Side-chain chemistry at a nanobody interface with FliS

A helical surface that mixes glutamates with nonpolar side chains poses a chemical problem: burying hydrocarbon is favorable, but stripping water from the neighboring carboxylates is costly. The site considered here, on the flagellar export chaperone FliS from Carnobacteriaceae, is such a surface, and the binder is a nanobody.

Target sequence: MGYSSGAKQYKKNQIETASPKQLVILLYEGAIKFIRLGELAVEKKEYDKVNTNLIKAQDIVAELMVSLNHQDGGNAIASELENLYSFILNQLIQANLHKDKEKMSEARGLMTELLEAWTSI

Starting nanobody: DVQLVESGGGLVQAGGSLRLSCAASGFPISFYMTYWGRQAPGKGREWVSGIRGVIGKTYYADSVKGRFTISRDNAKNTLYLQMNNLKPEDTALYYCARRGPGGGGYDYWGQGTQVTVSS

Predicted complex (target, then binder):
Amino acid sequence: MGYSSGAKQYKKNQIETASPKQLVILLYEGAIKFIRLGELAVEKKEYDKVNTNLIKAQDIVAELMVSLNHQDGGNAIASELENLYSFILNQLIQANLHKDKEKMSEARGLMTELLEAWTSI
Amino acid sequence: DVQLVESGGGLVQAGGSLRLSCAASGFPISFYMTYWGRQAPGKGREWVSGIRGVIGKTYYADSVKGRFTISRDNAKNTLYLQMNNLKPEDTALYYCARRGPGGGGYDYWGQGTQVTVSS
């Protein structure tokens, strides 16, 4: 059993010891990174890389939505945030389907605005 | 298509009140920072008040703080500016805008609605 197992355990331990706020920030940063890589891949016409990176971004947004839904009982802000995540998820799906760099940039911008809100608390 | 259509401007005496409306289409206003600005004759644009994000945090320029209130109705996709205790220096073309999100995209602007405050 190689050291790759230890590297995955280290990454898992870092995530598990981060505060809930820090975990959300890490997820946002990951999604933003993957969207940006998708945008760059469109410019280079590397469409398999667009698929890979945009799917990773979609997975992160879906995880953020799951984290909200088990607590969604009458909280109007949580409901609006769920609607925003659903909107972003659909944007990423459509952007990947059509290889639409501008739609990727808009989705990345919305994630960036949310990240700024989290880091300013 | 992103569109912003302002209404509710007019002539009002000093000390009076007006409520401006901005009907937005092509985007949900709760997802973006939206704001009011104004431009008096011969002057540059001045930022007035903004409301940001799904939590709806509000911001005001010092010159209007305590007199103006920004709000929105997400179901009607409409932004409002309640202007109280108006002064002649509030005379301007008032416009609403959507800010381009985080480091990307374009700001979108309405045509504006004229507010004139007489002494």

All structures and binding outcomes here are predictions from modeled interfaces, not measurements. Numbering is sequential along each chain and follows no antibody scheme. Each candidate alters the binding loops (CDRs) of the parent sequence, meaning the best design so far, and is compared with it. The first parent is the starting nanobody, which cannot be placed reliably on FliS.

1. In the presence of Phe31 to Val in CDR1 and Gly102 to Tyr in CDR3, predicted binding appears diminished. One change removes an aromatic ring, and the other adds one at a flexible position. Neither design has a dependable pose, so contacts cannot explain the decline.

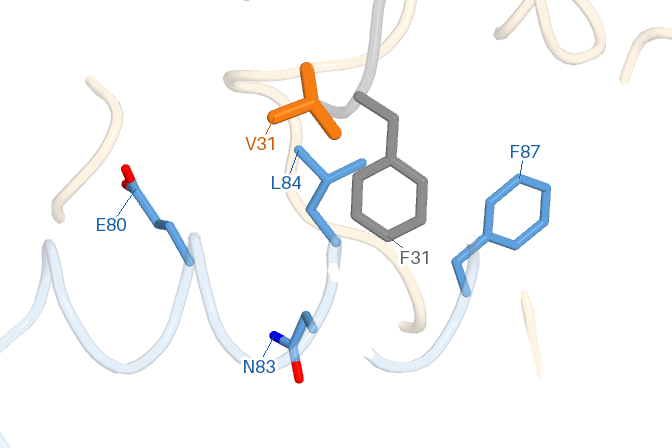
Phe31 to Val, with the old side chain in gray, the new one in orange, and target Glu80, Asn83, Leu84 and Phe87 in blue. Here and below, any dashes link polar atoms that lie close in one sampled model; only those that persist from model to model count as bonds in the text.

2. Following Val54 to Leu in CDR2 and Pro101 to Gly in CDR3, the nanobody is predicted to bind more weakly. Leucine adds bulk and glycine loosens the backbone, but with placement still uncertain, the cause remains open.

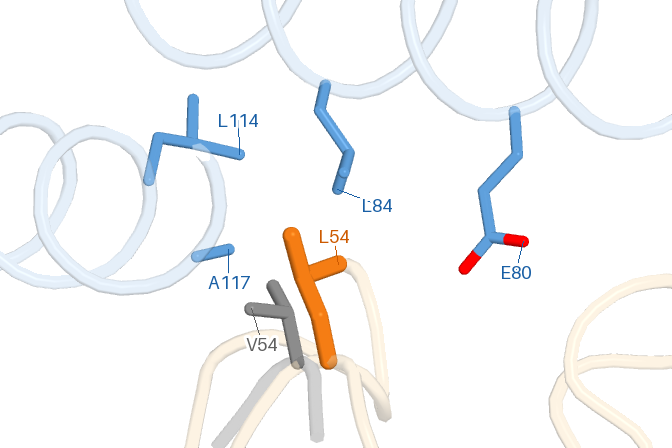
Val54 to Leu near target Glu80, Leu84, Leu114 and Ala117, with the old binder laid onto the new pose.

3. For Pro28 to Arg in CDR1 and Gly100 to Tyr in CDR3, predicted binding is far higher, and a well-defined complex emerges. Arg28 lies against target Glu80 and Asn83 and forms a salt bridge with that glutamate, while Tyr100 hydrogen-bonds to target Glu102. Both supply donors that proline and glycine lack in their side chains, which plausibly suits this acidic surface, although their contributions cannot be separated. This candidate becomes the parent sequence.

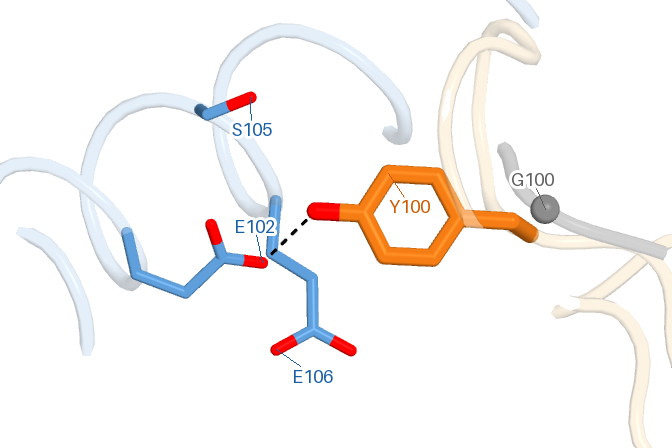
Gly100 to Tyr beside target Glu102, Ser105 and Glu106.

4. In the variant with Arg28 to Lys and Val54 to Tyr, the modeled hold on the target is weaker, and the pose becomes uncertain. Lysine keeps the charge that pairs with target Glu80, but with less reach. Val54 nestles among target Ile77, Glu80, Leu81 and Leu84, where tyrosine may be too large. Either change could be responsible.

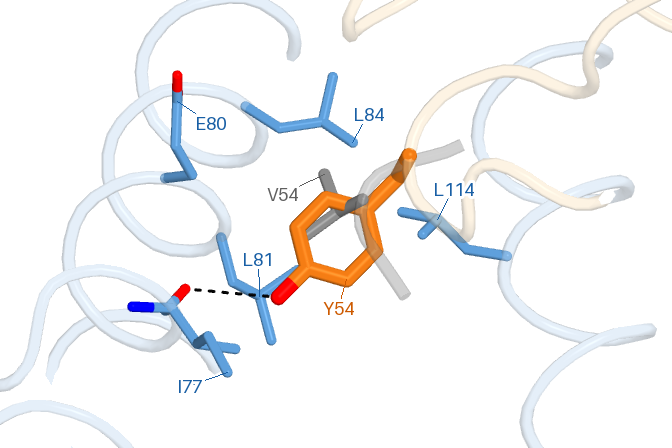
Val54 to Tyr among target Ile77, Glu80, Leu81, Leu84 and Leu114.

5. In the presence of Phe31 to His alone, predicted binding appears greatly diminished. The parent's phenyl ring rests on target Asn83, Leu84 and Phe87, whereas the variant has no reliable placement. Histidine is smaller and more polar, so this patch seems to need hydrophobic surface as well as a flat ring.

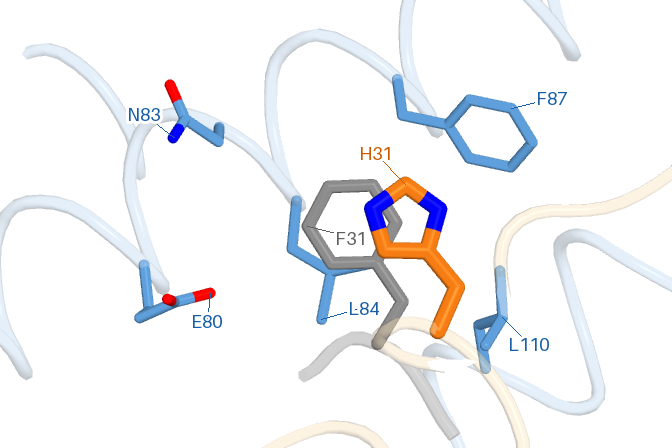
Phe31 to His near target Asn83, Leu84, Phe87 and Leu110.

6. Following Arg28 to Tyr and Tyr32 to Ile, both in CDR1, the nanobody is expected to bind far more weakly. In the parent, Arg28 pairs with target Glu80, while Tyr32 hydrogen-bonds to target Glu106 and leans on Leu110. Removing both the charge and the hydroxyl at these positions may explain why no convincing complex remains.

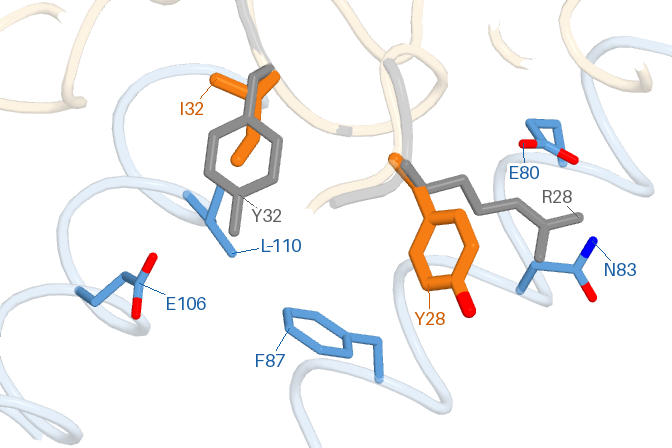
Tyr32 to Ile and Arg28 to Tyr, laid onto the earlier pose, near target Glu80, Asn83, Glu106 and Leu110.

7. For Ile55 to Met in CDR2 and Arg98 to Asn in CDR3, computed binding is far lower, with no settled pose. In the parent, Ile55 only grazes target Ile77, Ala117 and Ile121, and Arg98 just reaches target Glu106. Such light contacts hardly explain the loss, though arginine may attract the acidic surface from a distance or support its own loop.

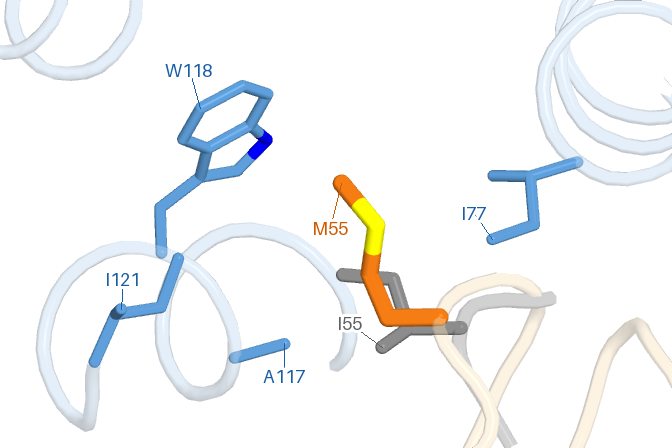
Ile55 to Met near target Ile77, Ala117, Trp118 and Ile121.

8. In the variant with Arg98 to Asn and Tyr100 to Lys, the predicted hold is far weaker, and placement is again doubtful. The changes remove a charge near target Glu106 and the phenol that bonds to target Glu102. Asn98 is shared with the previous candidate, which makes it a suspect without isolating it.

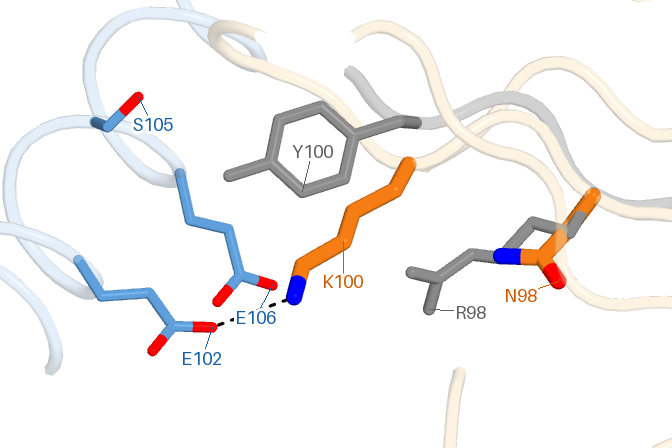
Tyr100 to Lys and Arg98 to Asn beside target Glu102, Ser105 and Glu106.

9. In the presence of Arg52 to Pro in CDR2 and Arg99 to Leu in CDR3, modeled binding appears sharply diminished. The parent's Arg52 forms a salt bridge with target Glu116, and its Arg99 brushes target Glu113. The variant has no trustworthy pose, perhaps because it loses positive charge or because proline distorts CDR2.

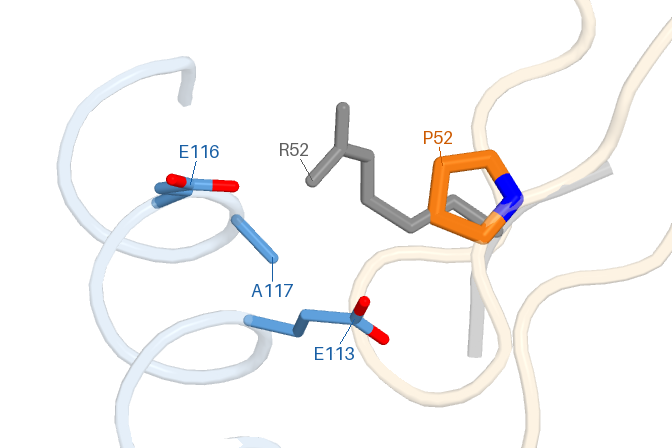
Arg52 to Pro, laid onto the earlier pose, near target Glu113, Glu116 and Ala117.

10. Following Arg52 to Lys alone, the nanobody is predicted to bind more strongly. Lysine keeps the salt bridge to target Glu116 and also settles against Glu113, although binder Arg28 loses its packing on target Asn83. The slimmer cation may fit better beside these glutamates. Lys52 is carried forward in the new parent sequence.

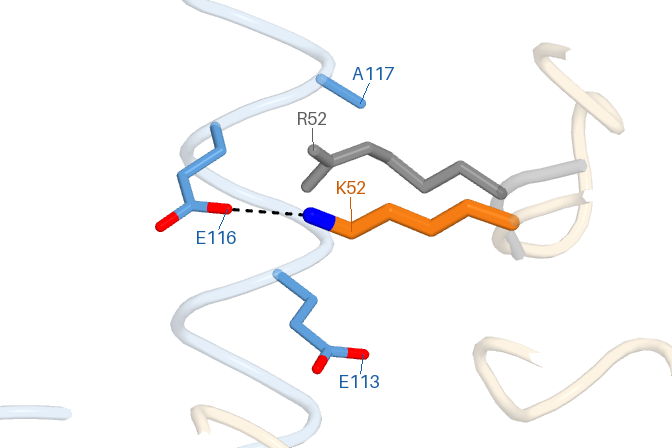
Arg52 to Lys near target Glu113, Glu116 and Ala117.

11. For Phe31 to His in this new parent, predicted binding is far lower. Histidine still meets target Leu84 and Phe87 but leaves Asn83. Binder Arg28 and Tyr100 lose packing on target Glu80 and Glu106, respectively, and new contacts from binder Tyr32 and Pro101 to Glu106 do not compensate. A poorer fit at position 31 seems to disturb the wider interface.

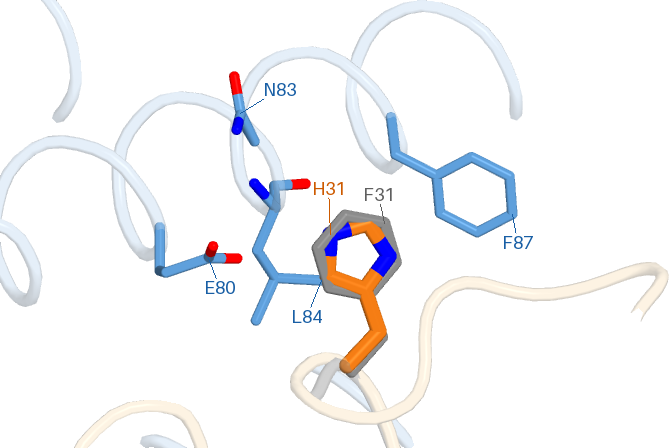
Phe31 to His beside target Glu80, Asn83, Leu84 and Phe87.

12. In the variant with Lys57 to Ile in CDR2, the computed hold is essentially unchanged. Lysine only skims target Ser120 and isoleucine makes no lasting contact, suggesting a peripheral position. Binder Arg99 gains a salt bridge with target Glu113 without evident net benefit, and the parent keeps Lys57.

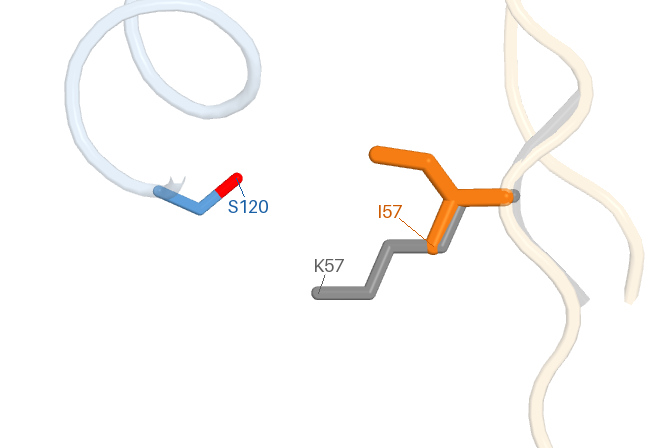
Lys57 to Ile near target Ser120.

13. In the presence of Arg28 to Asn and Phe31 to Tyr, predicted binding appears diminished. Tyrosine preserves the ring's contacts with target Asn83, Leu84 and Phe87, but the short, neutral asparagine lets go of target Glu80. Binder Ser30 and Val54 also lose packing on target Glu80 and Ile77, respectively. The missing salt bridge is a likely cause, though the added hydroxyl may also carry a cost.

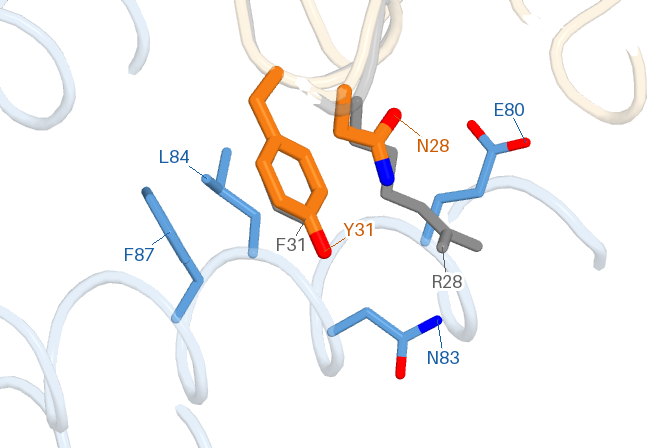
Phe31 to Tyr and Arg28 to Asn beside target Glu80, Asn83, Leu84 and Phe87.

14. Following Phe31 to Asn and Tyr100 to Asn, the nanobody is expected to bind far more weakly, and its position becomes unclear. Small amides replace the ring covering target Leu84 and Phe87 and the phenol that, in this parent, hydrogen-bonds to target Glu102 and Ser105. The histidine variants suggest that polarity at position 31 could account for much of the loss.

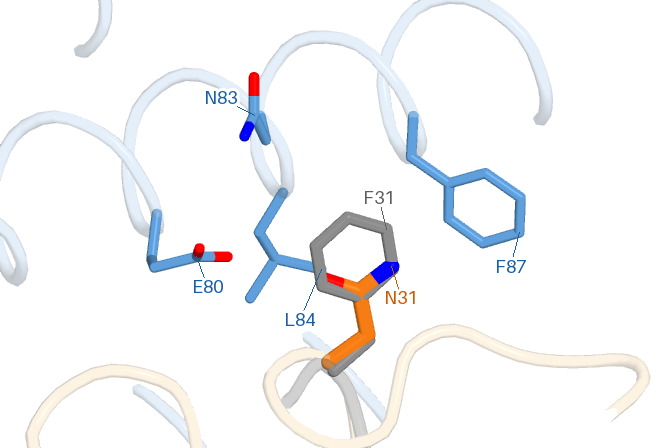
Phe31 to Asn beside target Glu80, Asn83, Leu84 and Phe87.

15. For Met33 to Lys in CDR1 and Tyr100 to Gly, predicted binding is about steady. Lys33 forms a salt bridge with target Glu113, which methionine scarcely reaches, while binder Lys52 loses its contacts with target Glu113 and Glu116. Glycine gives up the hydrogen bonds to target Glu102 and Ser105, but binder Tyr106 and Tyr32 now bond to target Glu102 and Glu106, respectively. These exchanges appear to cancel, so Tyr100 is dispensable in this setting. The parent sequence stays as it is.

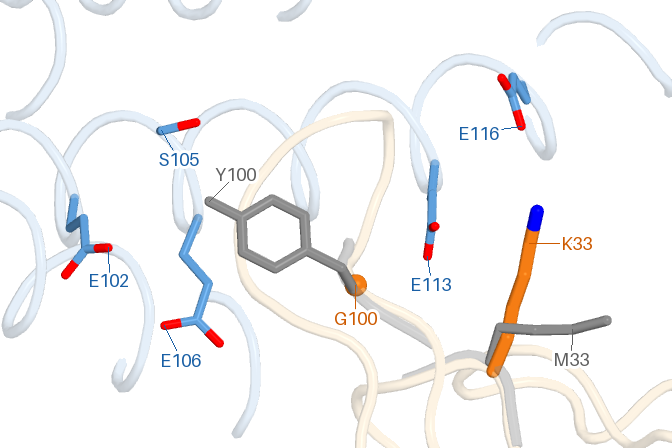
Tyr100 to Gly and Met33 to Lys near target Glu102, Ser105, Glu106, Glu113 and Glu116.

16. In the variant with Phe31 to His and Val54 to Arg, the modeled hold is far weaker, with no dependable pose. Arginine brings a long, charged chain to where valine meets target Ile77, Leu81 and Leu84. That looks unfavorable despite nearby target Glu80, but His31 alone already causes a large loss, so arginine's share is unknown.

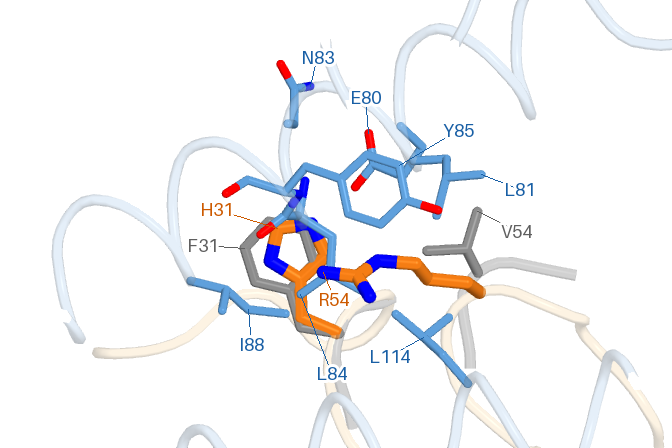
Val54 to Arg and Phe31 to His, laid onto the earlier pose, near target Glu80, Leu81, Asn83 and Leu84.

17. In the presence of Met33 to Glu and Ile55 to Phe, predicted binding appears enhanced. Where isoleucine makes only glancing contact, Phe55 presses against target Ile77, Ala117 and Trp118, although binder Val54 loses its contact with Ile77. Glu33 puts a negative charge near target Glu113, which should be repulsive. The added nonpolar packing is therefore the likelier benefit, but neither change is tested alone. Both enter the parent sequence.

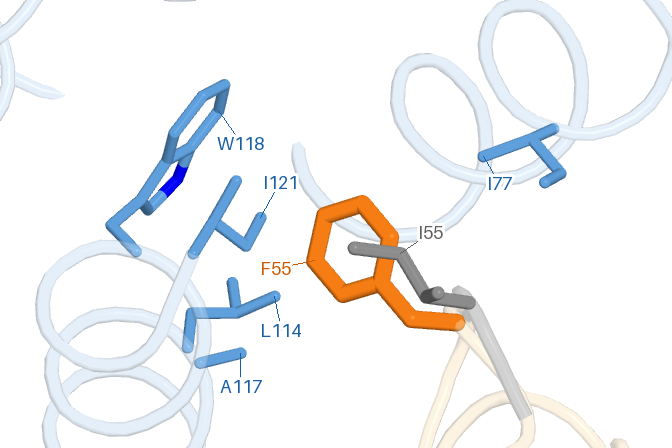
Ile55 to Phe among target Ile77, Leu114, Ala117, Trp118 and Ile121.

18. Following Val54 to Ser and Gly102 to Leu, the nanobody is predicted to bind far more weakly. Serine retains little of valine's packing on target Glu80, Leu81 and Leu84. Leu102 keeps the backbone hydrogen bond to target Glu113 and adds packing there and on Gly109 and Thr112. However, binder Lys52 loses its contacts with target Glu113 and Glu116, and binder Tyr100 its hydrogen bond to target Glu102. An underfilled patch at position 54, crowding by leucine, or both could be responsible.

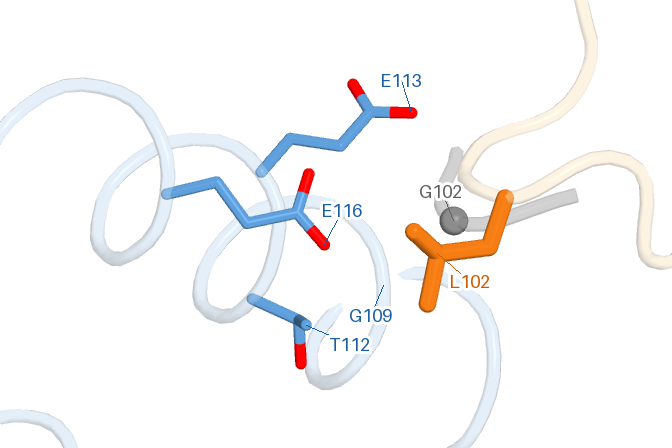
Gly102 to Leu near target Gly109, Thr112, Glu113 and Glu116.

The best design overall is candidate 17, which carries Pro28 to Arg, Met33 to Glu, Arg52 to Lys, Ile55 to Phe and Gly100 to Tyr. Its predicted binding is far better than that of the start, and its interface is modeled with confidence.

Final sequence: DVQLVESGGGLVQAGGSLRLSCAASGFRISFYETYWGRQAPGKGREWVSGIKGVFGKTYYADSVKGRFTISRDNAKNTLYLQMNNLKPEDTALYYCARRYPGGGGYDYWGQGTQVTVSS

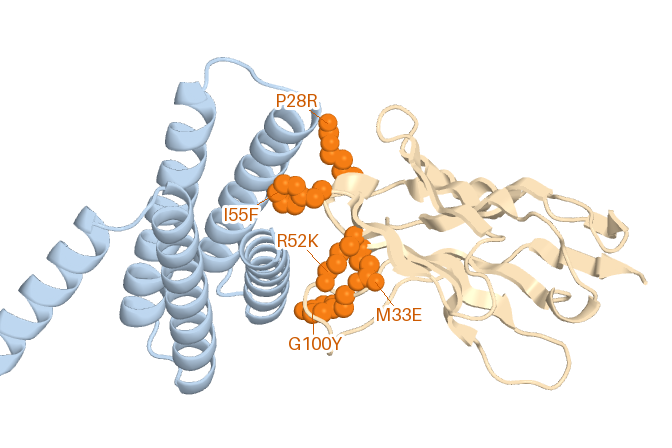
The whole final complex, with the target in pale blue, the binder in pale orange, and side chains that differ from the start as orange spheres.

The predictions favor a binder that covers the nonpolar patches of FliS with hydrophobic side chains of matching size. The clearest case is Phe31 on target Asn83, Leu84 and Phe87. Paired changes also point to a compact valine at position 54, against target Leu81 and Leu84, and an aromatic ring at 55, reaching target Ile77, Ala117 and Trp118. Binder Tyr32 and Pro101 cover target Leu110.

Around these patches, the predictions favor cations and hydrogen-bond donors. Binder Arg28, Lys52 and Arg98 pair with target Glu80, Glu116 and Glu106, respectively, with lysine preferred over arginine at 52. Binder Ser30 bonds to target Glu80, Tyr100 to target Glu102 and Ser105, and the Gly102 backbone to target Glu113. Positions 33 and 57 appear more tolerant. The models argue against a polar replacement for Phe31 and, less directly, against bulky or polar residues at 54 and the loss of positive charge at 28, 52 or 98.